# Fitting a minibinder to a Vibrio LysR substrate binding domain

An exposed strand edge needs hydrogen-bond partners, while the greasy side chains beside it need cover from water. This site on a Vibrio LysR substrate binding domain posed both problems at once, with charged residues scattered around its rim. The 68-residue starting minibinder paired its fourth strand with the target's edge and laid its first helix across the neighboring surface.

Target sequence: MITTLPGQIPELSLDLFISRELEQLNSLSFKASPLFEHKAQFYAAPSYLEKHGTPKTIEELSQHNVLIWGEKPVREIKTNRGKRVSLSGNFATTNPEALFHGAKRGMGILLSNNVMIKEDLKSGALVPILPEVTADEATVYAYYPKLDYQHTRTQLFLDYLKTRLEEEKRA

Starting binder: MFALRVARRLLKIFADPDPLDVDIYRDDDDNYIRLIIEDPDGQEYIFRFRYDDDDDDFFLEIRFRRRR

Here is the predicted structure of the unmutated complex.
Amino acid sequence: MITTLPGQIPELSLDLFISRELEQLNSLSFKASPLFEHKAQFYAAPSYLEKHGTPKTIEELSQHNVLIWGEKPVREIKTNRGKRVSLSGNFATTNPEALFHGAKRGMGILLSNNVMIKEDLKSGALVPILPEVTADEATVYAYYPKLDYQHTRTQLFLDYLKTRLEEEKRA
Amino acid sequence: MFALRVARRLLKIFADPDPLDVDIYRDDDDNYIRLIIEDPDGQEYIFRFRYDDDDDDFFLEIRFRRRR
């Protein structure tokens, strides 16, 4: 590829990828750099809780309407208690804005990380419930070839990404 | 969908620059979102999010575009 057409970029090899912990990744060829931990908690609008009560246990969620992010109105999750729990409700969507809007209107219980609803938590439009329960816990890593790490754009990108993740936490 | 939420969080880190190109497509049984994003220094990145609804899993693949 000594000569290329103006404006064309040849397909390049993958410089890095980001995923949760991969159990079977060959560590001889790749480095892994932790980026952040993801976890989800349960929230609801005060108006929902006034009308339907506040669940005090994971098991009580079966008596409530859970708004499901996805195509199916049923979702299995794993909690920090080690049990798999089935969530269900009358509403499922792949549009996160519709999900958050429905939750704030008191339609049902939301499972989300706090970053996506930060302003709603500050305003009180959504409040946490089941404070001892977390779900979908995972560490997210950046993976990249060992040989490309030293003085490459990969390190600059990772430094930038980590800086932005820290800013997101403080904001 | 956990995978899509994580992907959107990662993309929000570049929220100030608009994507140069956005494409959503299906290849085999996987779903993809491809974005071209420019950082403040003018470096272009090709992001490809691959996610699997059944396994609630994802990969964000990143390539650095060569400068012209």

Every structure and every change in binding described here was computed, not measured. Each mutant was built from the best design so far, the incumbent, and compared with it. Substitutions always refer to the binder.

## F2Y + A7I + P17M

Set against the starting design, F2Y + A7I + P17M was predicted to bind far better, and all three were carried forward. Binder Y2 kept the phenylalanine's contacts with target R20 and H38 but traded D136 for A138. Binder M17 reached target Y160, which the proline had not, while position 7 stayed off the interface. Removing a proline may also have steadied the helix, though no substitution was tested alone.

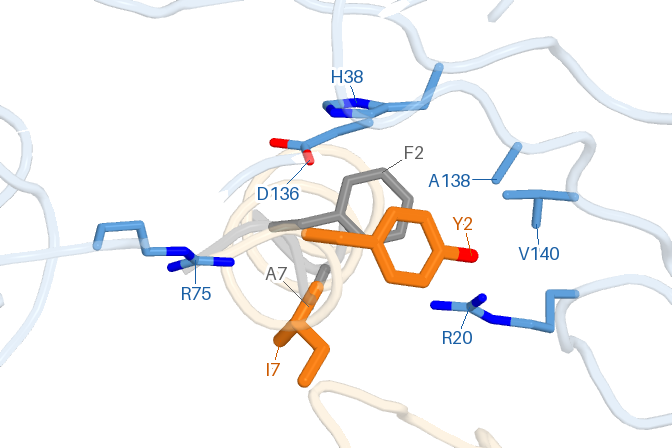
F2Y and A7I near target R20, H38, D136 and A138, with old side chains gray, new ones orange and target residues blue. The close-ups each come from a single predicted structure, whose polar contacts are dashed; the description keeps to bonds found in a majority of the models.

## L10M + F14Y + R48E

Put simply, L10M + F14Y + R48E made the binder stick far less tightly in the prediction, and it was dropped. No reliable complex emerged. Binder F14 had rested against target F157, Y160 and L161, where an added hydroxyl could be costly to bury. Binder L10 had only grazed the target and R48 had no lasting contact, but either might have mattered to the fold.

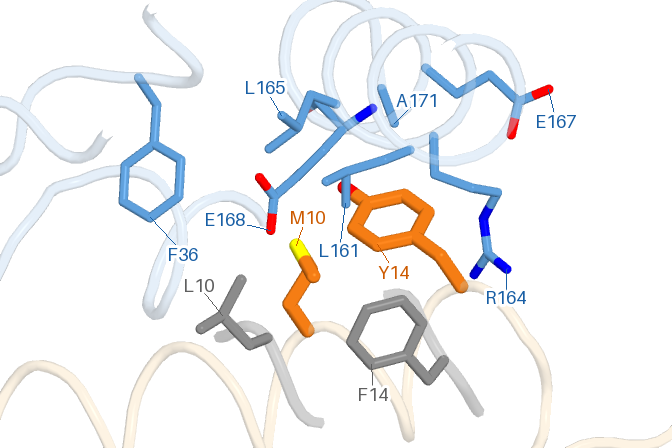
F14Y and L10M, laid onto the earlier design's pose, near target F36, L161, R164 and L165.

## R5Y + R9E + F14Y + E61I

Under R5Y + R9E + F14Y + E61I, predicted affinity fell sharply, and the incumbent stayed. The binding geometry was again uncertain. Binder R9 had formed a salt bridge with target E168, so glutamate there would probably turn attraction into repulsion. The mutant also removed binder R5's hydrogen bonds to target L111 and S112, altered E61 beside target L14 and repeated F14Y, leaving several suspects.

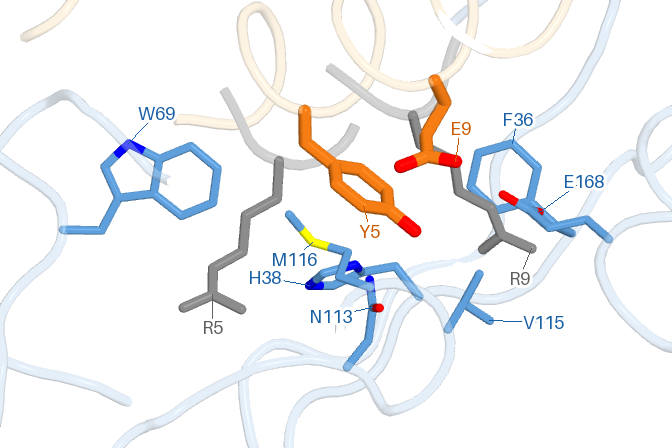
R5Y and R9E, laid onto the earlier design's pose, near target F36, H38, W69 and E168.

## F58N + F64I

The computed outcome for F58N + F64I was a large loss, and neither was kept. The mutant could not be placed on the target with confidence. Binder F58 had covered target I18 and S19, and F64 had lain against D15, R153, T154 and F157. Losing a ring at each end of the pairing strand plausibly removed too much buried surface.

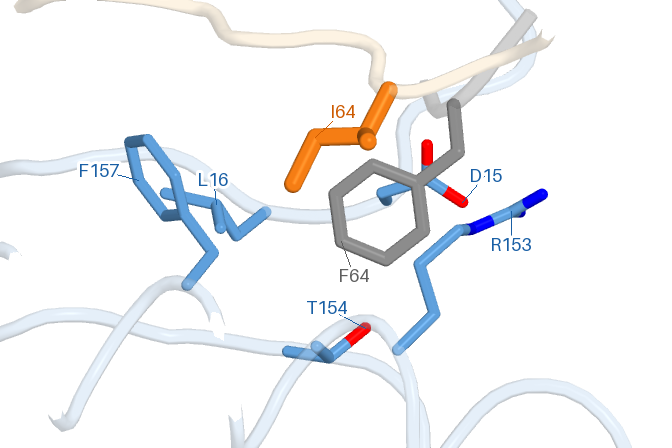
F64I near target D15, R153, T154 and F157.

## F14L

With F14L, the binder's predicted hold tightened, and this mutant became the incumbent. The leucine touched only target F157, whereas the phenylalanine had also touched Y160 and L161. Nearby, binder D16 gained a backbone hydrogen bond to target Y160, and binder Q43 and Y45 engaged target R153, although a distant salt bridge was lost. The smaller, still hydrophobic side chain may have let its neighbors settle more comfortably.

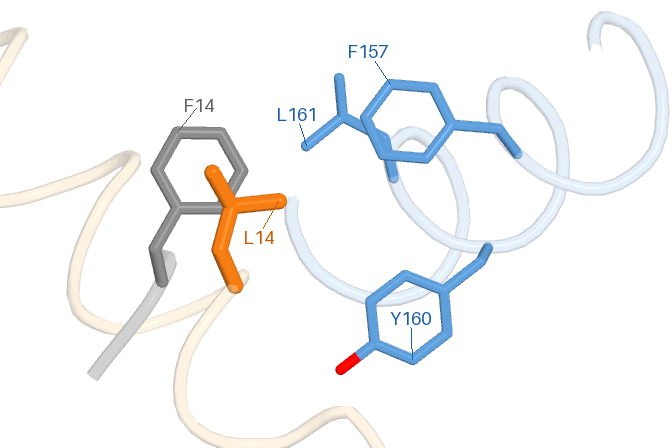
F14L beside target F157, Y160 and L161.

## L4Y + R5A + Y51W + D54E

L4Y + R5A + Y51W + D54E was flagged as a possible gain in predicted affinity, and all four were carried forward. Binder L4 had made no lasting contact in the incumbent, but Y4 spread over target W69, P96 and M116. Binder A5 kept M116 and gave up W69, while positions 51 and 54 stayed clear of the target. The alanine may have made room for a ring to cover this hydrophobic patch, though the credit belongs to the group.

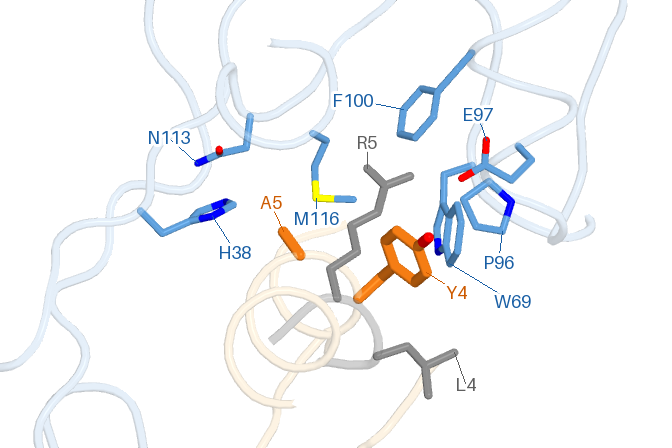
R5A and L4Y near target W69, P96 and M116.

## Q43R + F47W + D57M + I62P

Against the incumbent, Q43R + F47W + D57M + I62P showed far inferior predicted binding and was discarded. It gave no dependable pose. Binder I62 had made backbone hydrogen bonds with target D15 and L16, and proline, lacking an amide hydrogen, probably disrupted that pairing. The mutant also removed binder D57's salt bridge to target R20, enlarged the ring against target F157 and added positive charge near target R153.

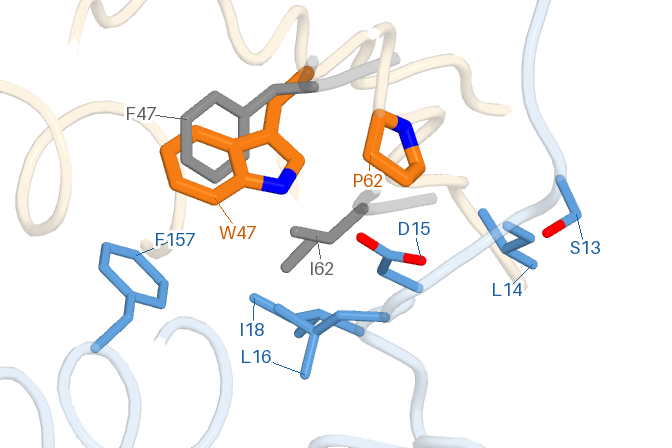
I62P and F47W near target D15, L16, I18 and F157.

## D23L + R48I + F64Y

In short, D23L + R48I + F64Y was expected to make the binder stick less tightly, and the incumbent stood. Only position 64 touched the target. The tyrosine kept the backbone hydrogen bond to target D15, reached Q150 and added hydrogen bonding to T154, but lost F157. Those polar contacts may not have repaid the cost of stripping water from a hydroxyl, or the other substitutions may have strained the fold.

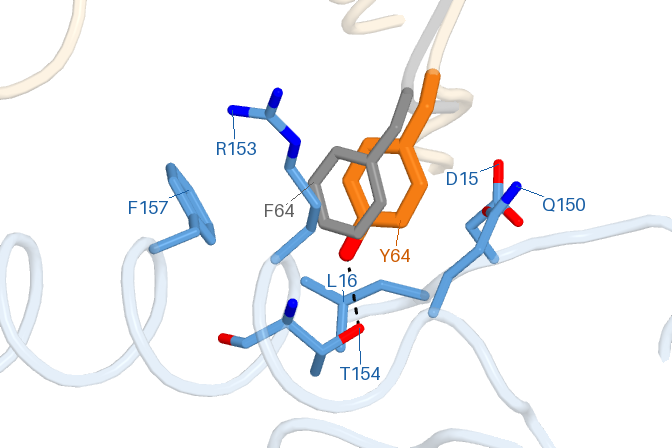
F64Y among target D15, Q150, R153, T154 and F157.

## R9H + D30I

Under R9H + D30I, modelled affinity hardly moved, and neither was adopted. Histidine lost the arginine's contact with target F36 and its salt bridge to E168, lying against V115 and L165 instead. Binder K12 picked up the bridge to E168, which may have compensated. Position 30 remained off the interface.

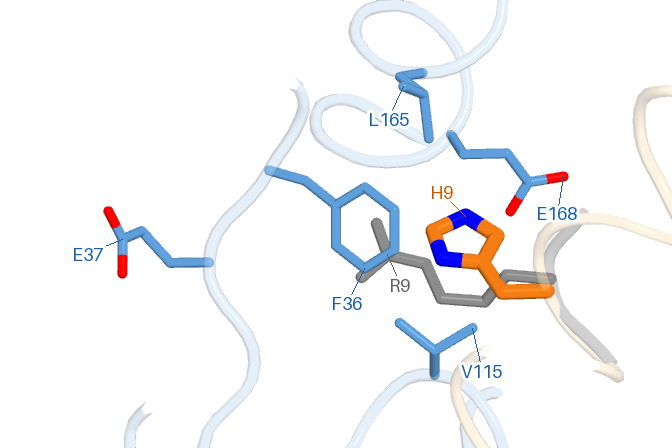
R9H near target F36, V115, L165 and E168.

## R63M + R68G

The predicted outcome for R63M + R68G was a wash, so the incumbent remained. Binder M63 touched target L14, as the arginine had, and added S13. Position 68 made no lasting contact in either form. Neither positive charge appeared to be essential.

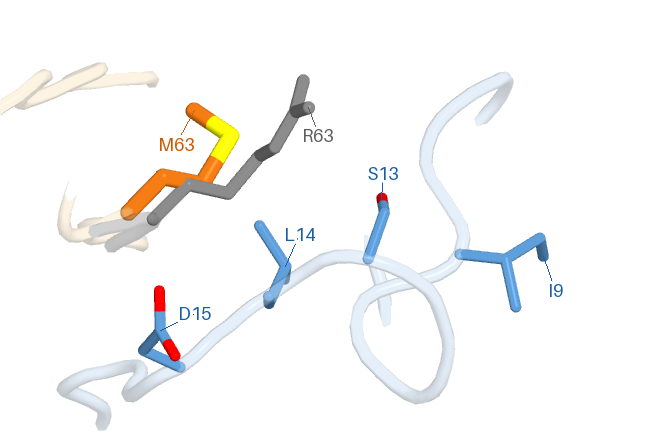
R63M near target S13, L14 and D15.

## R34N + F58R

With R34N + F58R, the modelled hold loosened greatly, and the mutant was rejected. Binder F58 had rested on target I18, but the arginine lay against F17, and binder I62 lost I18 as well. Position 34 stayed out of contact. Both mutants that made position 58 polar fared badly, suggesting a need for a hydrophobic side chain, although each carried a second substitution.

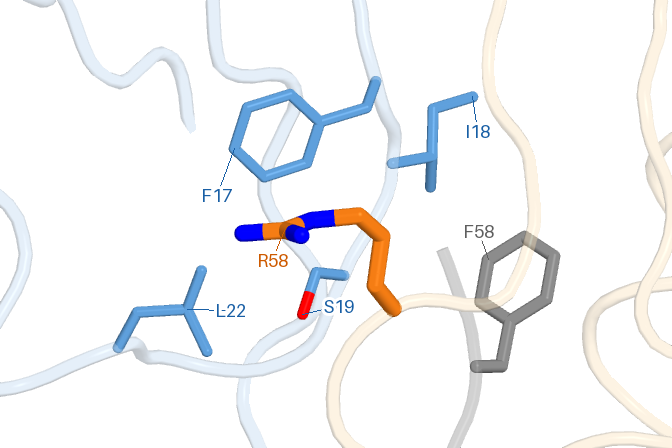
F58R near target F17, I18 and S19.

## D30M + Y45H

D30M + Y45H registered as a possible gain in computed affinity, and the pair joined the incumbent. Binder Y45 had lain against target F157, whereas H45 lay against R153, whose flat guanidinium group can stack with rings. Binder F59 gained target L22 and F64 gained Q150, but polar links to target R20 and Y160 disappeared. Binder M30 made no lasting contact, and this mixed exchange did not fully explain the gain.

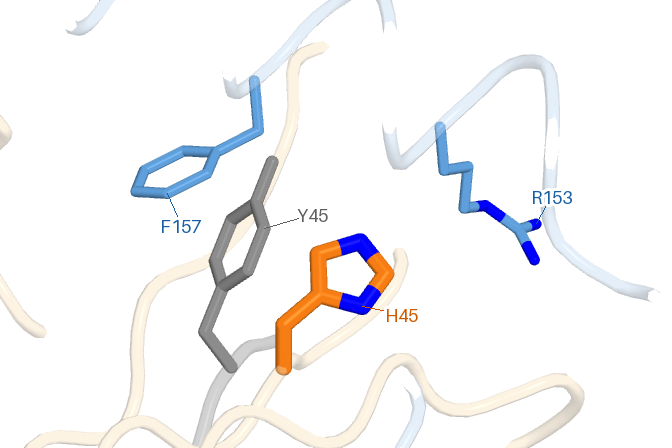
Y45H beside target R153 and F157.

## A5S + L14A + D39N + F59W

Compared with the incumbent, A5S + L14A + D39N + F59W was predicted to bind far worse and was set aside. Alanine at binder position 14 no longer reached target F157, probably leaving a hydrophobic gap. Binder W59 lost target L5 and P6, and binder N39 and H45 both lost touch with target R153. A new hydrogen bond from binder S5 to target H38 did not rescue the combination.

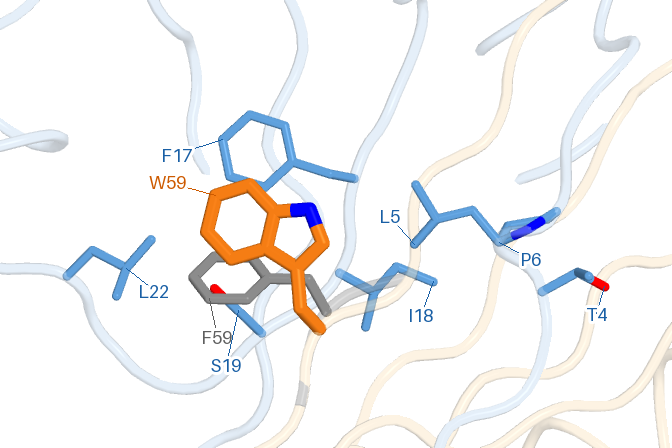
F59W near target L5, P6, F17, S19 and L22.

## R26V + I62V

Simply put, R26V + I62V weakened predicted binding, and neither was retained. Binder V62 preserved the backbone pairing with target D15 and L16 but, one carbon shorter, no longer reached F157. Thinner packing beside the strand is a plausible cause. Position 26 never engaged the target, though an effect on the fold could not be excluded.

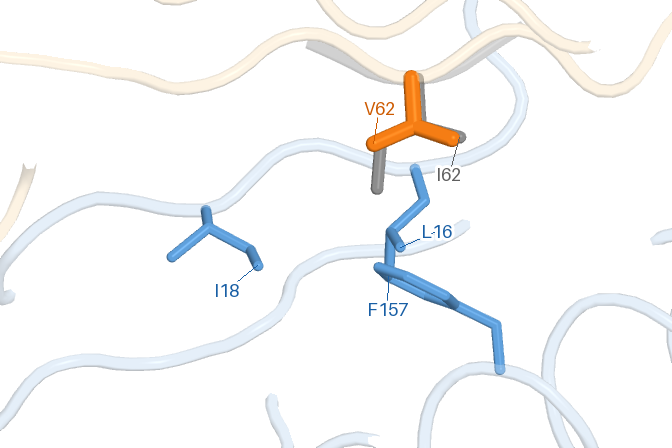
I62V near target L16, I18 and F157.

## F59I

Under F59I, predicted affinity stayed about level, and the phenylalanine was kept. Binder F59 had touched target L5, P6, F17, S19 and L22, while isoleucine retained only F17. The ring's wider reach apparently added little, or was offset when binder F64 traded target Q150 for F157. This also made position 59's lost contacts a weaker explanation for the earlier result with F59W.

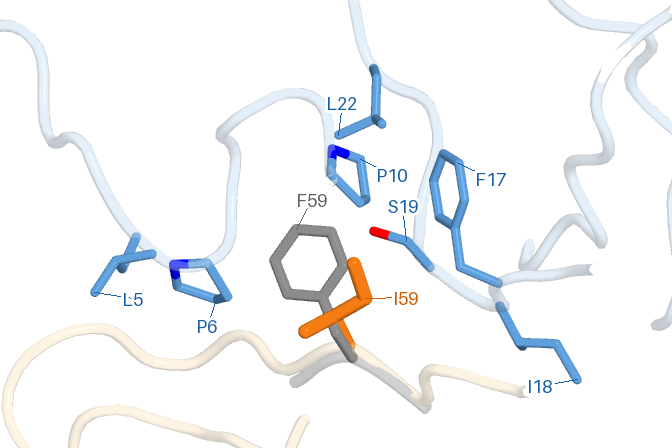
F59I near target L5, P6, F17 and L22.

## R50D

The modelled outcome for R50D was a loss, and the arginine stayed. Binder R50 had only brushed target T4 and L5, and aspartate made no lasting contact. Elsewhere, binder F59 lost target L22 and F64 lost Q150, while salt bridges formed to target R20 and R75. The contacts offered no clear explanation, so the charge reversal may have acted indirectly.

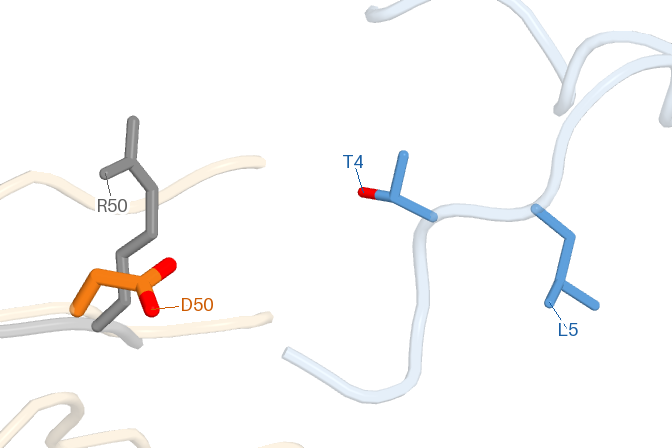
R50D near target T4 and L5.

## H45W

With H45W, the predicted hold was essentially unchanged, and histidine remained. Tryptophan kept target R153 and added F157, and binder D39 gained a salt bridge to R153. However, binder I62 lost target F157 and F64 lost T154. The larger ring seemed to redistribute the packing without improving it.

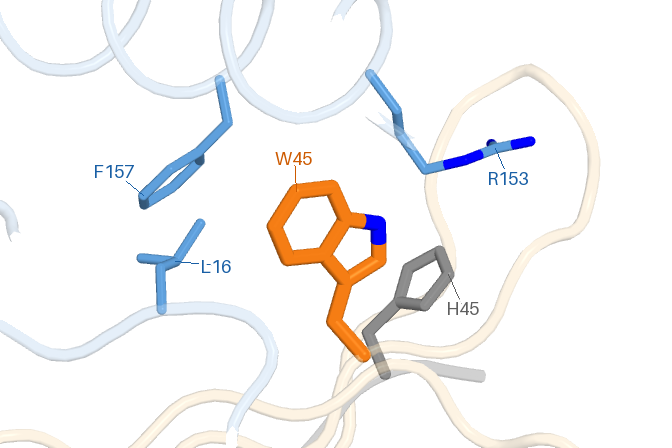
H45W near target L16, R153 and F157.

## The final design

The best design overall carried F2Y + L4Y + R5A + A7I + F14L + P17M + D30M + Y45H + Y51W + D54E. It was predicted to bind far better than the start, with a confidently modelled interface.

Final binder: MYAYAVIRRLLKILADMDPLDVDIYRDDDMNYIRLIIEDPDGQEHIFRFRWDDEDDDFFLEIRFRRRR

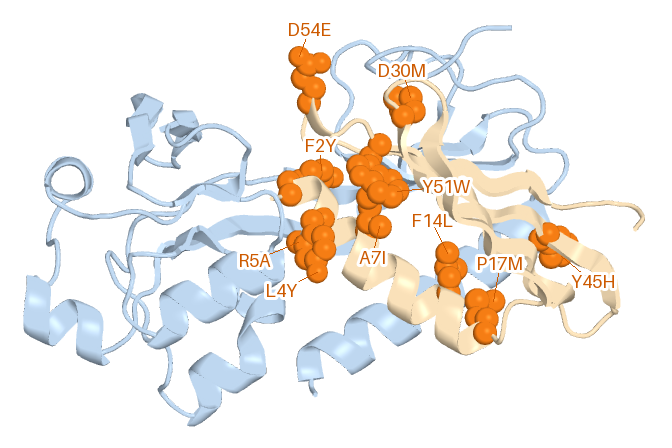
The whole final complex, with the target pale blue, the binder pale orange and side chains that differ from the start as orange spheres.

## What this target wants

The predictions favored an intact strand pairing, with binder L60, I62 and F64 hydrogen-bonded through their backbones to target I18, L16 and D15. Isoleucine at binder position 62 and phenylalanine at 58 and 64 were the safest choices, although their replacements were tested only in combinations.

Along the binder helix, the clearest preference was a medium hydrophobic side chain at 14, where leucine against target F157 beat phenylalanine. The favored combinations also put Y2 against target H38, Y4 and a small A5 over the W69 and M116 patch, and M17 against Y160. Binder I13 covered target L161 and L165, and a positive charge from binder position 9 or 12 met target E168.

There was latitude elsewhere in the binder: histidine or tryptophan at 45, phenylalanine or isoleucine at 59, and arginine or methionine at 63. The predictions argued against aspartate at 50 and, less directly, against proline in the pairing strand, polar residues at 58, glutamate at 9, and tyrosine or alanine at 14.